# Fitting a nanobody to a charged helical surface

How does a binder hold on to a surface where opposite charges sit side by side? Our target, a bacterial cytoplasmic protein, offers helices bearing arginines, an aspartate, histidines and phenylalanines, with loops alongside. Any charge we bring may meet both a partner and a rival, and any polar group we bury gives up its water.

Here is the target: MTRPDPNALAQKLARSPFRARFQLGARENAMIDRHGQERIAGHAGDFIRNRLAPAEPYRDGRQTPMRGHPVFIAQHATATCCRGCLASWHGIPAGRALDIEQQRYIRDVLMNWILQQHTPQPAADITADPQRPLF

And here is the starting nanobody, numbered sequentially along the chain: QVQLQESGGGLVQPGGSLRLSCAASGSISDDDNVGWYRQAPGKQREPVAISYHSEILEYAEPVKGRFTISRDNAQNKVYLQMNSLKPEDTAVYYCWLYVRSRGRSSWGQGTQVTVSS

A model of the two together, with the target as the first chain:
Amino acid sequence: MTRPDPNALAQKLARSPFRARFQLGARENAMIDRHGQERIAGHAGDFIRNRLAPAEPYRDGRQTPMRGHPVFIAQHATATCCRGCLASWHGIPAGRALDIEQQRYIRDVLMNWILQQHTPQPAADITADPQRPLF
Amino acid sequence: QVQLQESGGGLVQPGGSLRLSCAASGSISDDDNVGWYRQAPGKQREPVAISYHSEILEYAEPVKGRFTISRDNAQNKVYLQMNSLKPEDTAVYYCWLYVRSRGRSSWGQGTQVTVSS
């Protein structure tokens, strides 16, 4: 089964009320700001390797939290949250461990969604110190 | 290859506590992932607690609030503090380490934890 056309997949996801409702909140956006995009991609790789890649993941269908990290939100929004979703939406069969190329594909899907959705949070208030010149 | 050796298991009464230790033969850095898994007889090995990059902590639902993973990179050790133990916590507990610089995982040989009255 070949992977879907990216544009067709994006349209299909946009038409799903469940998938389309996921957004990054202030907490998730702040995590991206704090760690940086490369570290978040590293977390995504770790989560995919540990939770998704095994041929029979522990508690498949229930292993991806609904919040607490931008990658978790992205997994629900892009239907990469379980092996059943990978099979239905991405053409990646269940029953075999994910290979390196499949893991990279999933990470790229997640990071593309995160980059599109990321809203940088305002920096901490840097009101001028009354004694410190601005120039 | 990094070798892992667990210790601290044993027999304990329900409600008791144990602290598991895992000694690594090589360096552990904050970028590495460490964890504890367990396997009861006839069951699939399951994750218990995982620390990704020393910054993302994940706990299995049955152990949240009772177990705490920690690490001491200076001593190349990983710990699992287990409080309020229940009979269903009885299993062999395995230390796990993913060394990011080498892209390799290592498993310990396991330590038995038995919770029985």
């Amino acid at each position: 089964m070949t992977r879907p056309d990216p544009n067709a997949l994006a349209q299909k996801l946009a038409r799903s009320p469940f998938r389309a409702r996921f957004q990054l909140g202030a907490r998730e956006n702040a995590m991206i700001d704090r760690h940086g995009q490369e570290r978040i991609a590293g977390h995504a790789g770790d989560f995919i390797r540990n939770r998704l890649a095994p041929a029979e993941p522990y508690r498949d269908g229930r292993q991806t939290p609904m919040r607490g990290h931008p990658v978790f939100i992205a997994q629900h929004a892009t239907a990469t949250c379980c092996r059943g979703c990978l099979a239905s939406w991405h053409g990646i069969p269940a029953g075999r461990a994910l290979d390196i190329e499949q893991q990279r594909y999933i990470r790229d899907v997640l990071m593309n969604w995160i980059l599109q959705q990321h809203t940088p949070q305002p920096a901490a208030d840097i009101t001028a110190d009354p004694q410190r010149p601005l120039f | 290859q990094v070798q892992l050796q667990e210790s601290g298991g044993g027999l304990v009464q329900p409600g008791g506590s144990l602290r598991l230790s895992c000694a690594a033969s090589g360096s552990i850095s904050d970028d590495d992932n460490v964890g504890w898994y367990r396997q009861a007889p006839g069951k699939q090995r399951e994750p218990v607690a995982i620390s990704y990059h020393s910054e993302i902590l994940e706990y299995a639902e049955p152990v949240k609030g009772r177990f705490t993973i920690s690490r001491d990179n200076a001593q190349n050790k990983v710990y699992l503090q287990m409080n309020s133990l229940k009979p269903e916590d009885t299993a062999v507990y395995y230390c796990w380490l993913y060394v990011r610089s080498r892209g390799r995982s290592s498993w310990g040989q396991g330590t038995q934890v038995t919770v029985s009255s």

The complexes we discuss are computer models, and every binding outcome is predicted from them rather than measured. Each step alters the best design so far, which we call the template.

## Around the target's aspartate and arginines

We begin with H53R in the binder's CDR2, where histidine touches target R39 and hydrogen-bonds to target D46. Predicted affinity rises, and the swap enters the template. The arginine forms a salt bridge with D46 and rests against target G42. Its flat, charged head probably suits the carboxylate well enough to offset the nearby positive charge of R39.

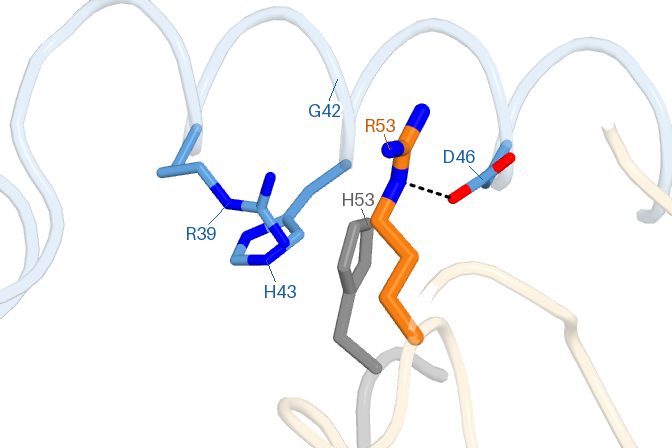
H53R beside target R39, G42, H43 and D46, with the old side chain gray, the new one orange and the target's residues blue. Here and below, any dashes link polar atoms that lie close in one sampled model; only those that persist from model to model count as bonds in the text.

Next comes R100K in CDR3. This arginine also bridges to target D46, while lying near the like-charged target R49. Predicted binding is reduced, so we keep the template. Lysine finds no steady partner, and binder N33 loses its hydrogen bond to D46. The cost may come from that wider disturbance around the aspartate.

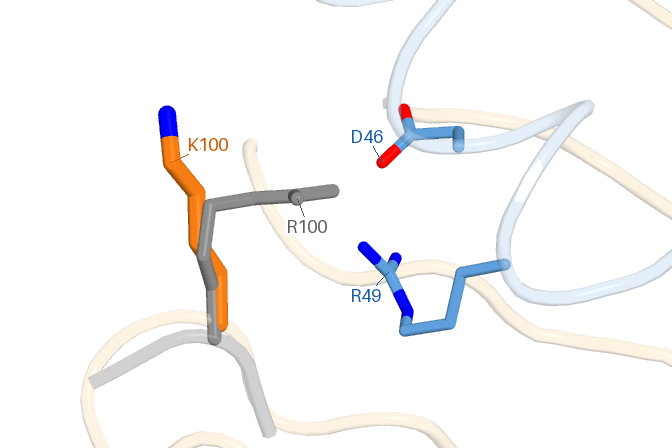
R100K with target D46 and R49.

N33H changes that CDR1 asparagine, the one hydrogen-bonded to target D46. Predicted affinity falls sharply, and the swap is dropped. The model cannot place this binder reliably, so we have no new contacts to read. Perhaps the ring cannot reproduce the small amide's bonding geometry.

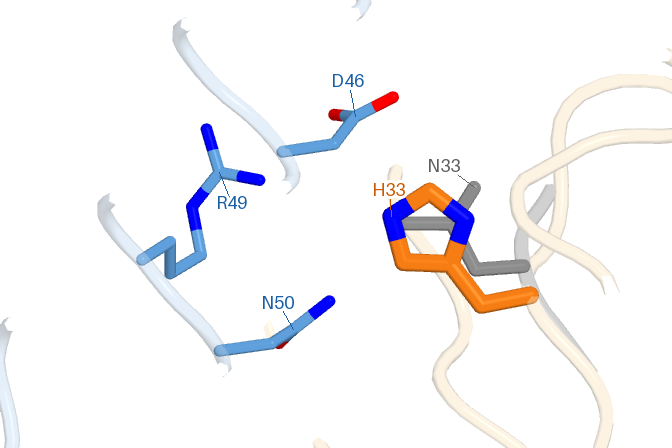
N33H with target D46, R49 and N50.

Back in CDR2, we try E55Q. The glutamate touches target H35, hydrogen-bonds to target H43 and forms a salt bridge with target R39. The result is a large loss of predicted affinity, and glutamate stays. No dependable complex emerges. Since glutamine is almost the same shape, the missing negative charge is the natural suspect.

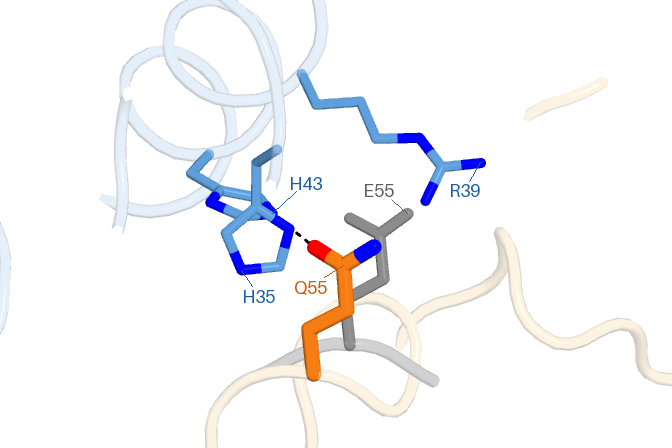
E55Q with target H35, R39 and H43.

R53K revisits the arginine that lies against target G42, near R39, and pairs with D46. Predicted binding is greatly reduced, leaving the template as it is. The binder's placement becomes uncertain. Lysine keeps the charge, which suggests that arginine's reach and multiple hydrogen-bond donors matter here.

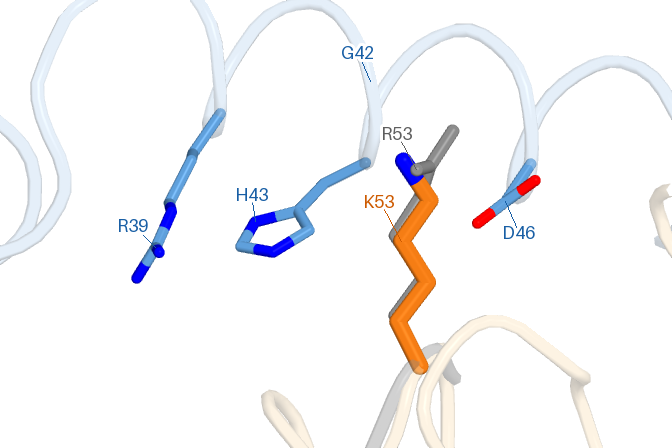
R53K with target R39, G42, H43 and D46.

## The aromatic patch and its polar neighbors

With I56F we reach a CDR2 isoleucine that sits against target H43, F47 and H69. Predicted affinity rises, and phenylalanine joins the template. The ring keeps F47 and H69 and trades H43 for target F72. A broad aromatic face probably covers this cluster of rings better than a branched aliphatic chain does.

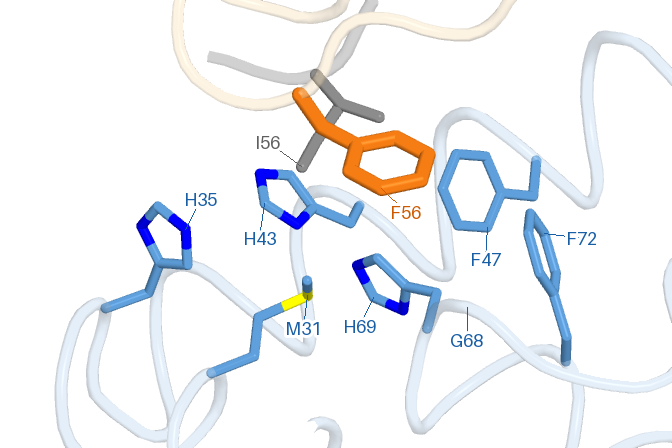
I56F among target H43, F47, H69 and F72.

Two positions along, E58G removes the side chain that forms a salt bridge with target R51. Predicted affinity drops steeply, and we discard the swap. Glycine only grazes target L134, the binder shifts, and its N33 loses the bond to target D46. The bridge may help hold the whole nanobody in register.

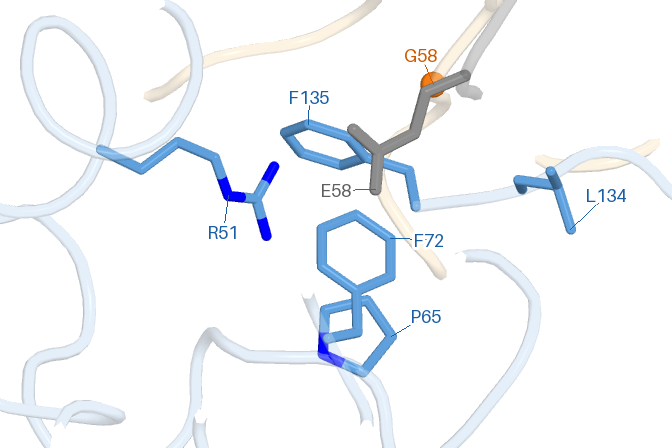
E58G with target R51, F72 and L134.

Now we take N33R+E58Q, changing both the binder's hydrogen bond to target D46 and its salt bridge to target R51. Predicted binding is much reduced, and neither swap is kept. The modeled arrangement is too uncertain to interpret. Either change could be responsible, and this step cannot separate them.

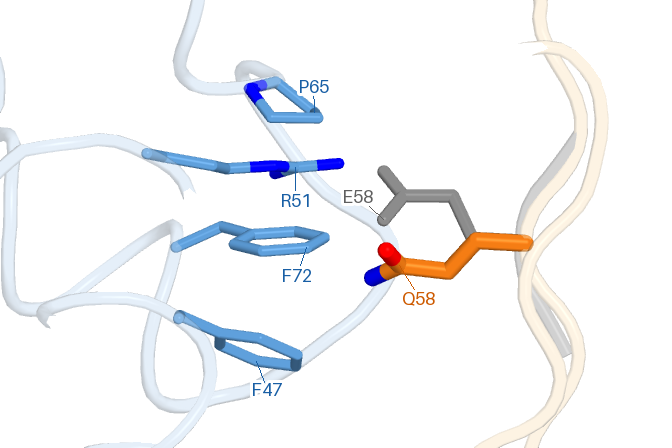
E58Q, with the variant laid onto the earlier design's pose, near target F47, R51 and F72.

E58W puts a large ring in place of the glutamate paired with target R51. Here predicted affinity falls a long way, so the template stands. Tryptophan reaches target F72, but the binder moves and its N33 again lets go of target D46. Added hydrophobic contact apparently cannot replace the charge pair.

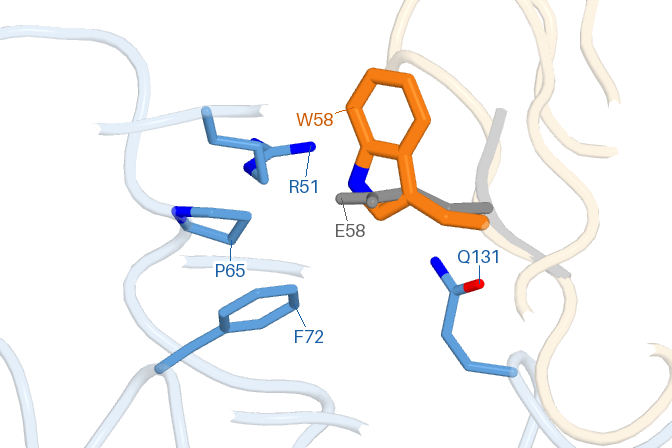
E58W with target R51, P65 and F72.

## Returning to the aspartate

N33L exchanges the amide bonded to target D46 for a nonpolar group of similar size. Predicted binding is reduced, and asparagine remains. Leucine still touches D46 but cannot hydrogen-bond to it, and binder Y52 loses its bond to target N50. Binder R53 gains a bond to the backbone of target G42, and binder W96 meets N50, yet these seem not to repay covering a carboxylate with hydrocarbon.

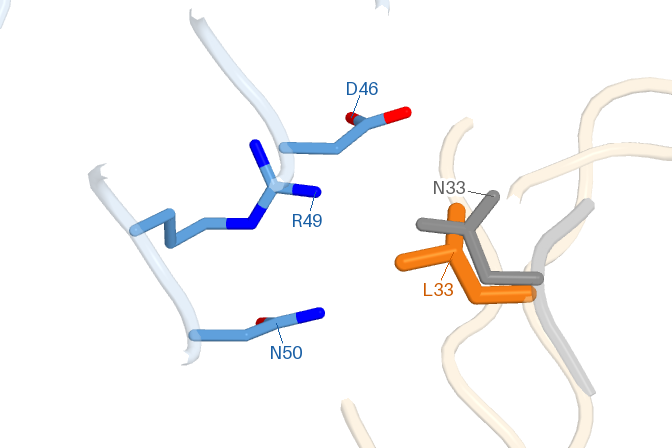
N33L with target D46, R49 and N50.

The next step is Y59T+R100T. Binder Y59, in CDR2, has no steady target contact, while R100 bridges to target D46 near R49. Predicted binding is improved, and both swaps go into the template. Neither threonine holds a lasting contact, though binder E55 now settles against target H43. Relief of repulsion from R49 might contribute, but the contacts do not explain the gain, and we cannot credit either swap alone. We do learn that this design can spare the salt bridge from position 100.

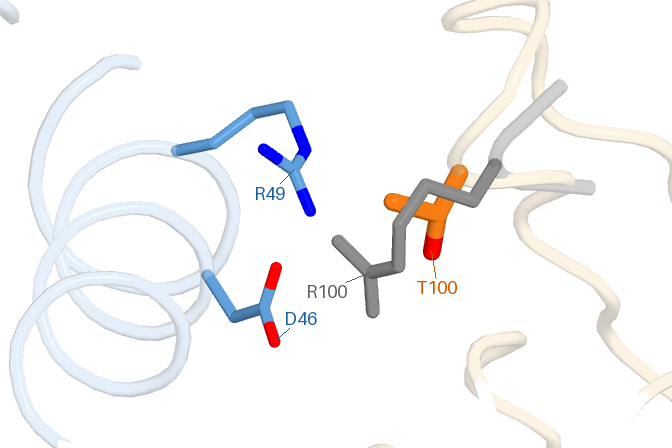
R100T with target D46 and R49.

## Along CDR2 and across to CDR1

F56W enlarges a ring that now contacts target M31, F47, H69 and F72. Predicted binding is essentially unchanged, so phenylalanine stays. Tryptophan keeps those partners and adds target G68, while binder Q44 loses touch with target Y58. The patch seems to accept a larger ring without rewarding it.

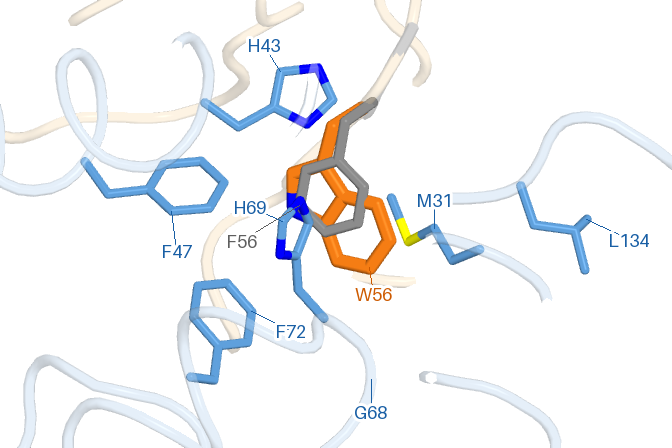
F56W among target M31, F47, G68, H69 and F72.

Next door, L57I alters a leucine with no steady target partner. Predicted affinity holds about level, and we retain leucine. Isoleucine finds no partner either, so the change in branching probably matters little to the interface.

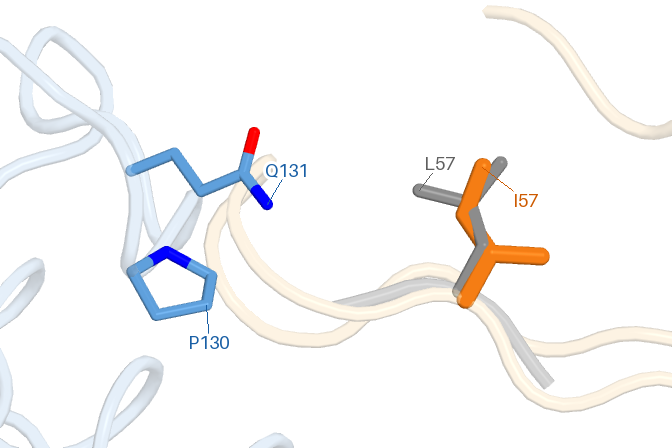
L57I with target P130 and Q131.

E55L replaces the glutamate that touches target H35 and H43, hydrogen-bonds to the latter and bridges to target R39. Predicted affinity falls, and the swap is set aside. Leucine leans against H35 and R39 without either polar interaction, and binder D31 loses its own salt bridge to R39. Again the target appears to prefer an acid here, although the contacts do not tell us why leucine costs less than glutamine did.

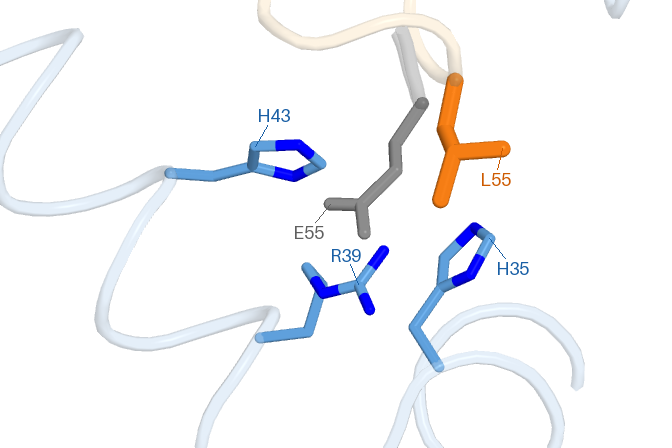
E55L with target H35, R39 and H43.

In F56V+L57I, we change the ring lying among target M31, F47, H69 and F72, together with its uninvolved neighbor. The pair reduces predicted binding and is not carried forward. Valine reaches only target H43 and F47, isoleucine stays unengaged, and binder Y98 loses a hydrogen bond to target R49. Because L57I alone made little difference, the likely cause is valine leaving the patch underfilled.

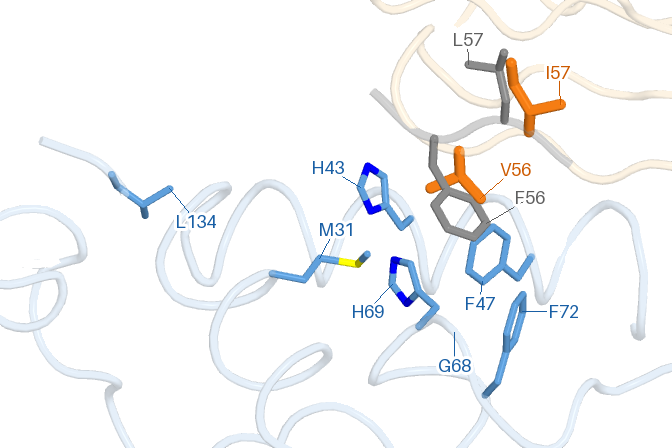
F56V+L57I with target M31, H43, F47, H69 and F72.

We now make N33R by itself, replacing the asparagine bonded to target D46. Predicted affinity falls heavily, and the template is retained. The model yields no trustworthy placement. An arginine might seem a natural partner for aspartate, but it may be too long for this spot and too close to target R49. This swap could also account for the earlier loss with N33R+E58Q, though the template differed then.

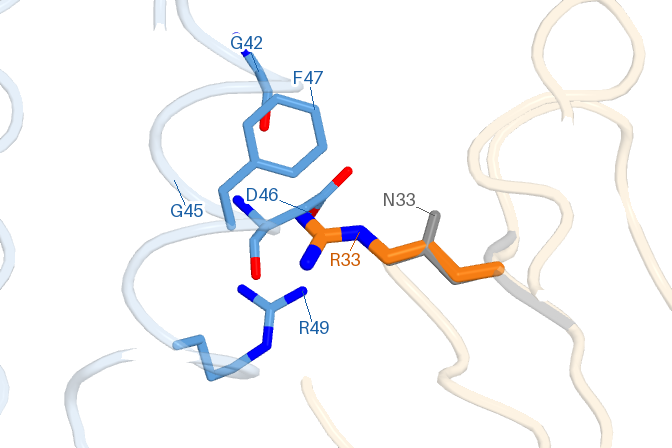
N33R, with the variant laid onto the earlier design's pose, near target G42, D46 and R49.

L57Q brings a polar side chain to the position where leucine makes no steady contact. Predicted binding stays about the same, so leucine is kept. Glutamine touches target F135, and binder R53 gains a hydrogen bond to the backbone of target G42. These additions seem to contribute little overall.

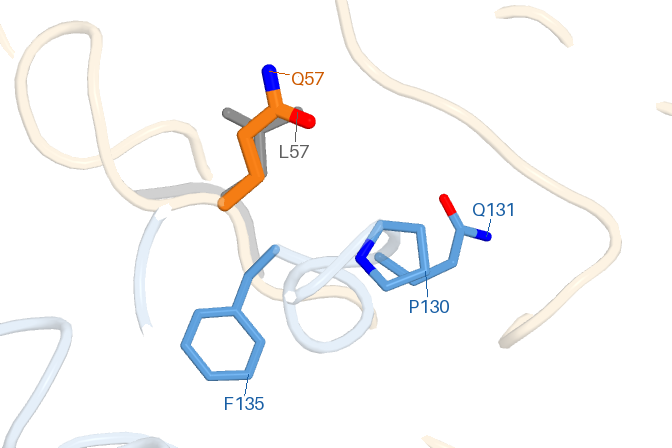
L57Q with target P130, Q131 and F135.

## What the surface asks of a binder

The best design overall carries H53R+I56F+Y59T+R100T. Its predicted affinity is far above the starting nanobody's, and its interface is modeled with confidence.

Its sequence reads: QVQLQESGGGLVQPGGSLRLSCAASGSISDDDNVGWYRQAPGKQREPVAISYRSEFLETAEPVKGRFTISRDNAQNKVYLQMNSLKPEDTAVYYCWLYVTSRGRSSWGQGTQVTVSS

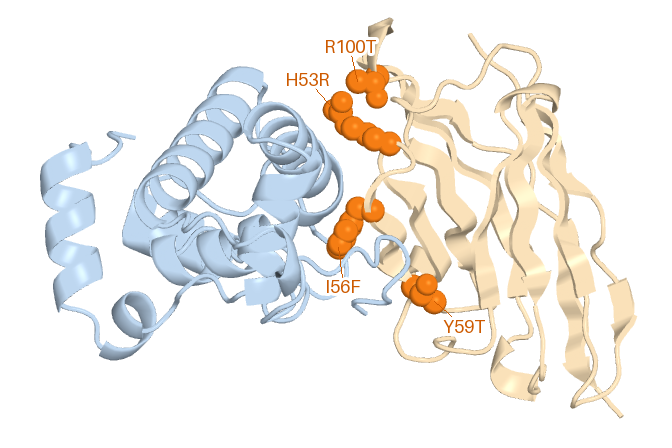
The whole final complex, with the target pale blue, the binder pale orange and the side chains that differ from the start as orange spheres.

The predictions favor a precise set of polar partners beside one aromatic contact. Target D46 is best met by the small amide of binder N33 and by arginine at binder position 53. Target R39 and R51 call for glutamates at binder positions 55 and 58. The patch of target M31, F47, H69 and F72 favors an aromatic ring at binder position 56, where phenylalanine is enough.

Other modeled contacts surround this core, though no swap tests them. Binder D31 pairs with target R39, binder Y37 and Y52 hydrogen-bond to target N50, and binder Y98 bonds to target R49. The framework's Q44, E46 and P47 gather around target Y58. Binder position 57 tolerates both substitutes tried, and the threonines at 59 and 100 are favored as a pair.

The predictions argue against neutralizing either CDR2 glutamate discussed here, putting bulky or nonpolar groups at position 33, or shrinking position 56. They also warn against treating lysine as interchangeable with arginine: on this surface, a charge seems to help only when its shape and position suit its partner.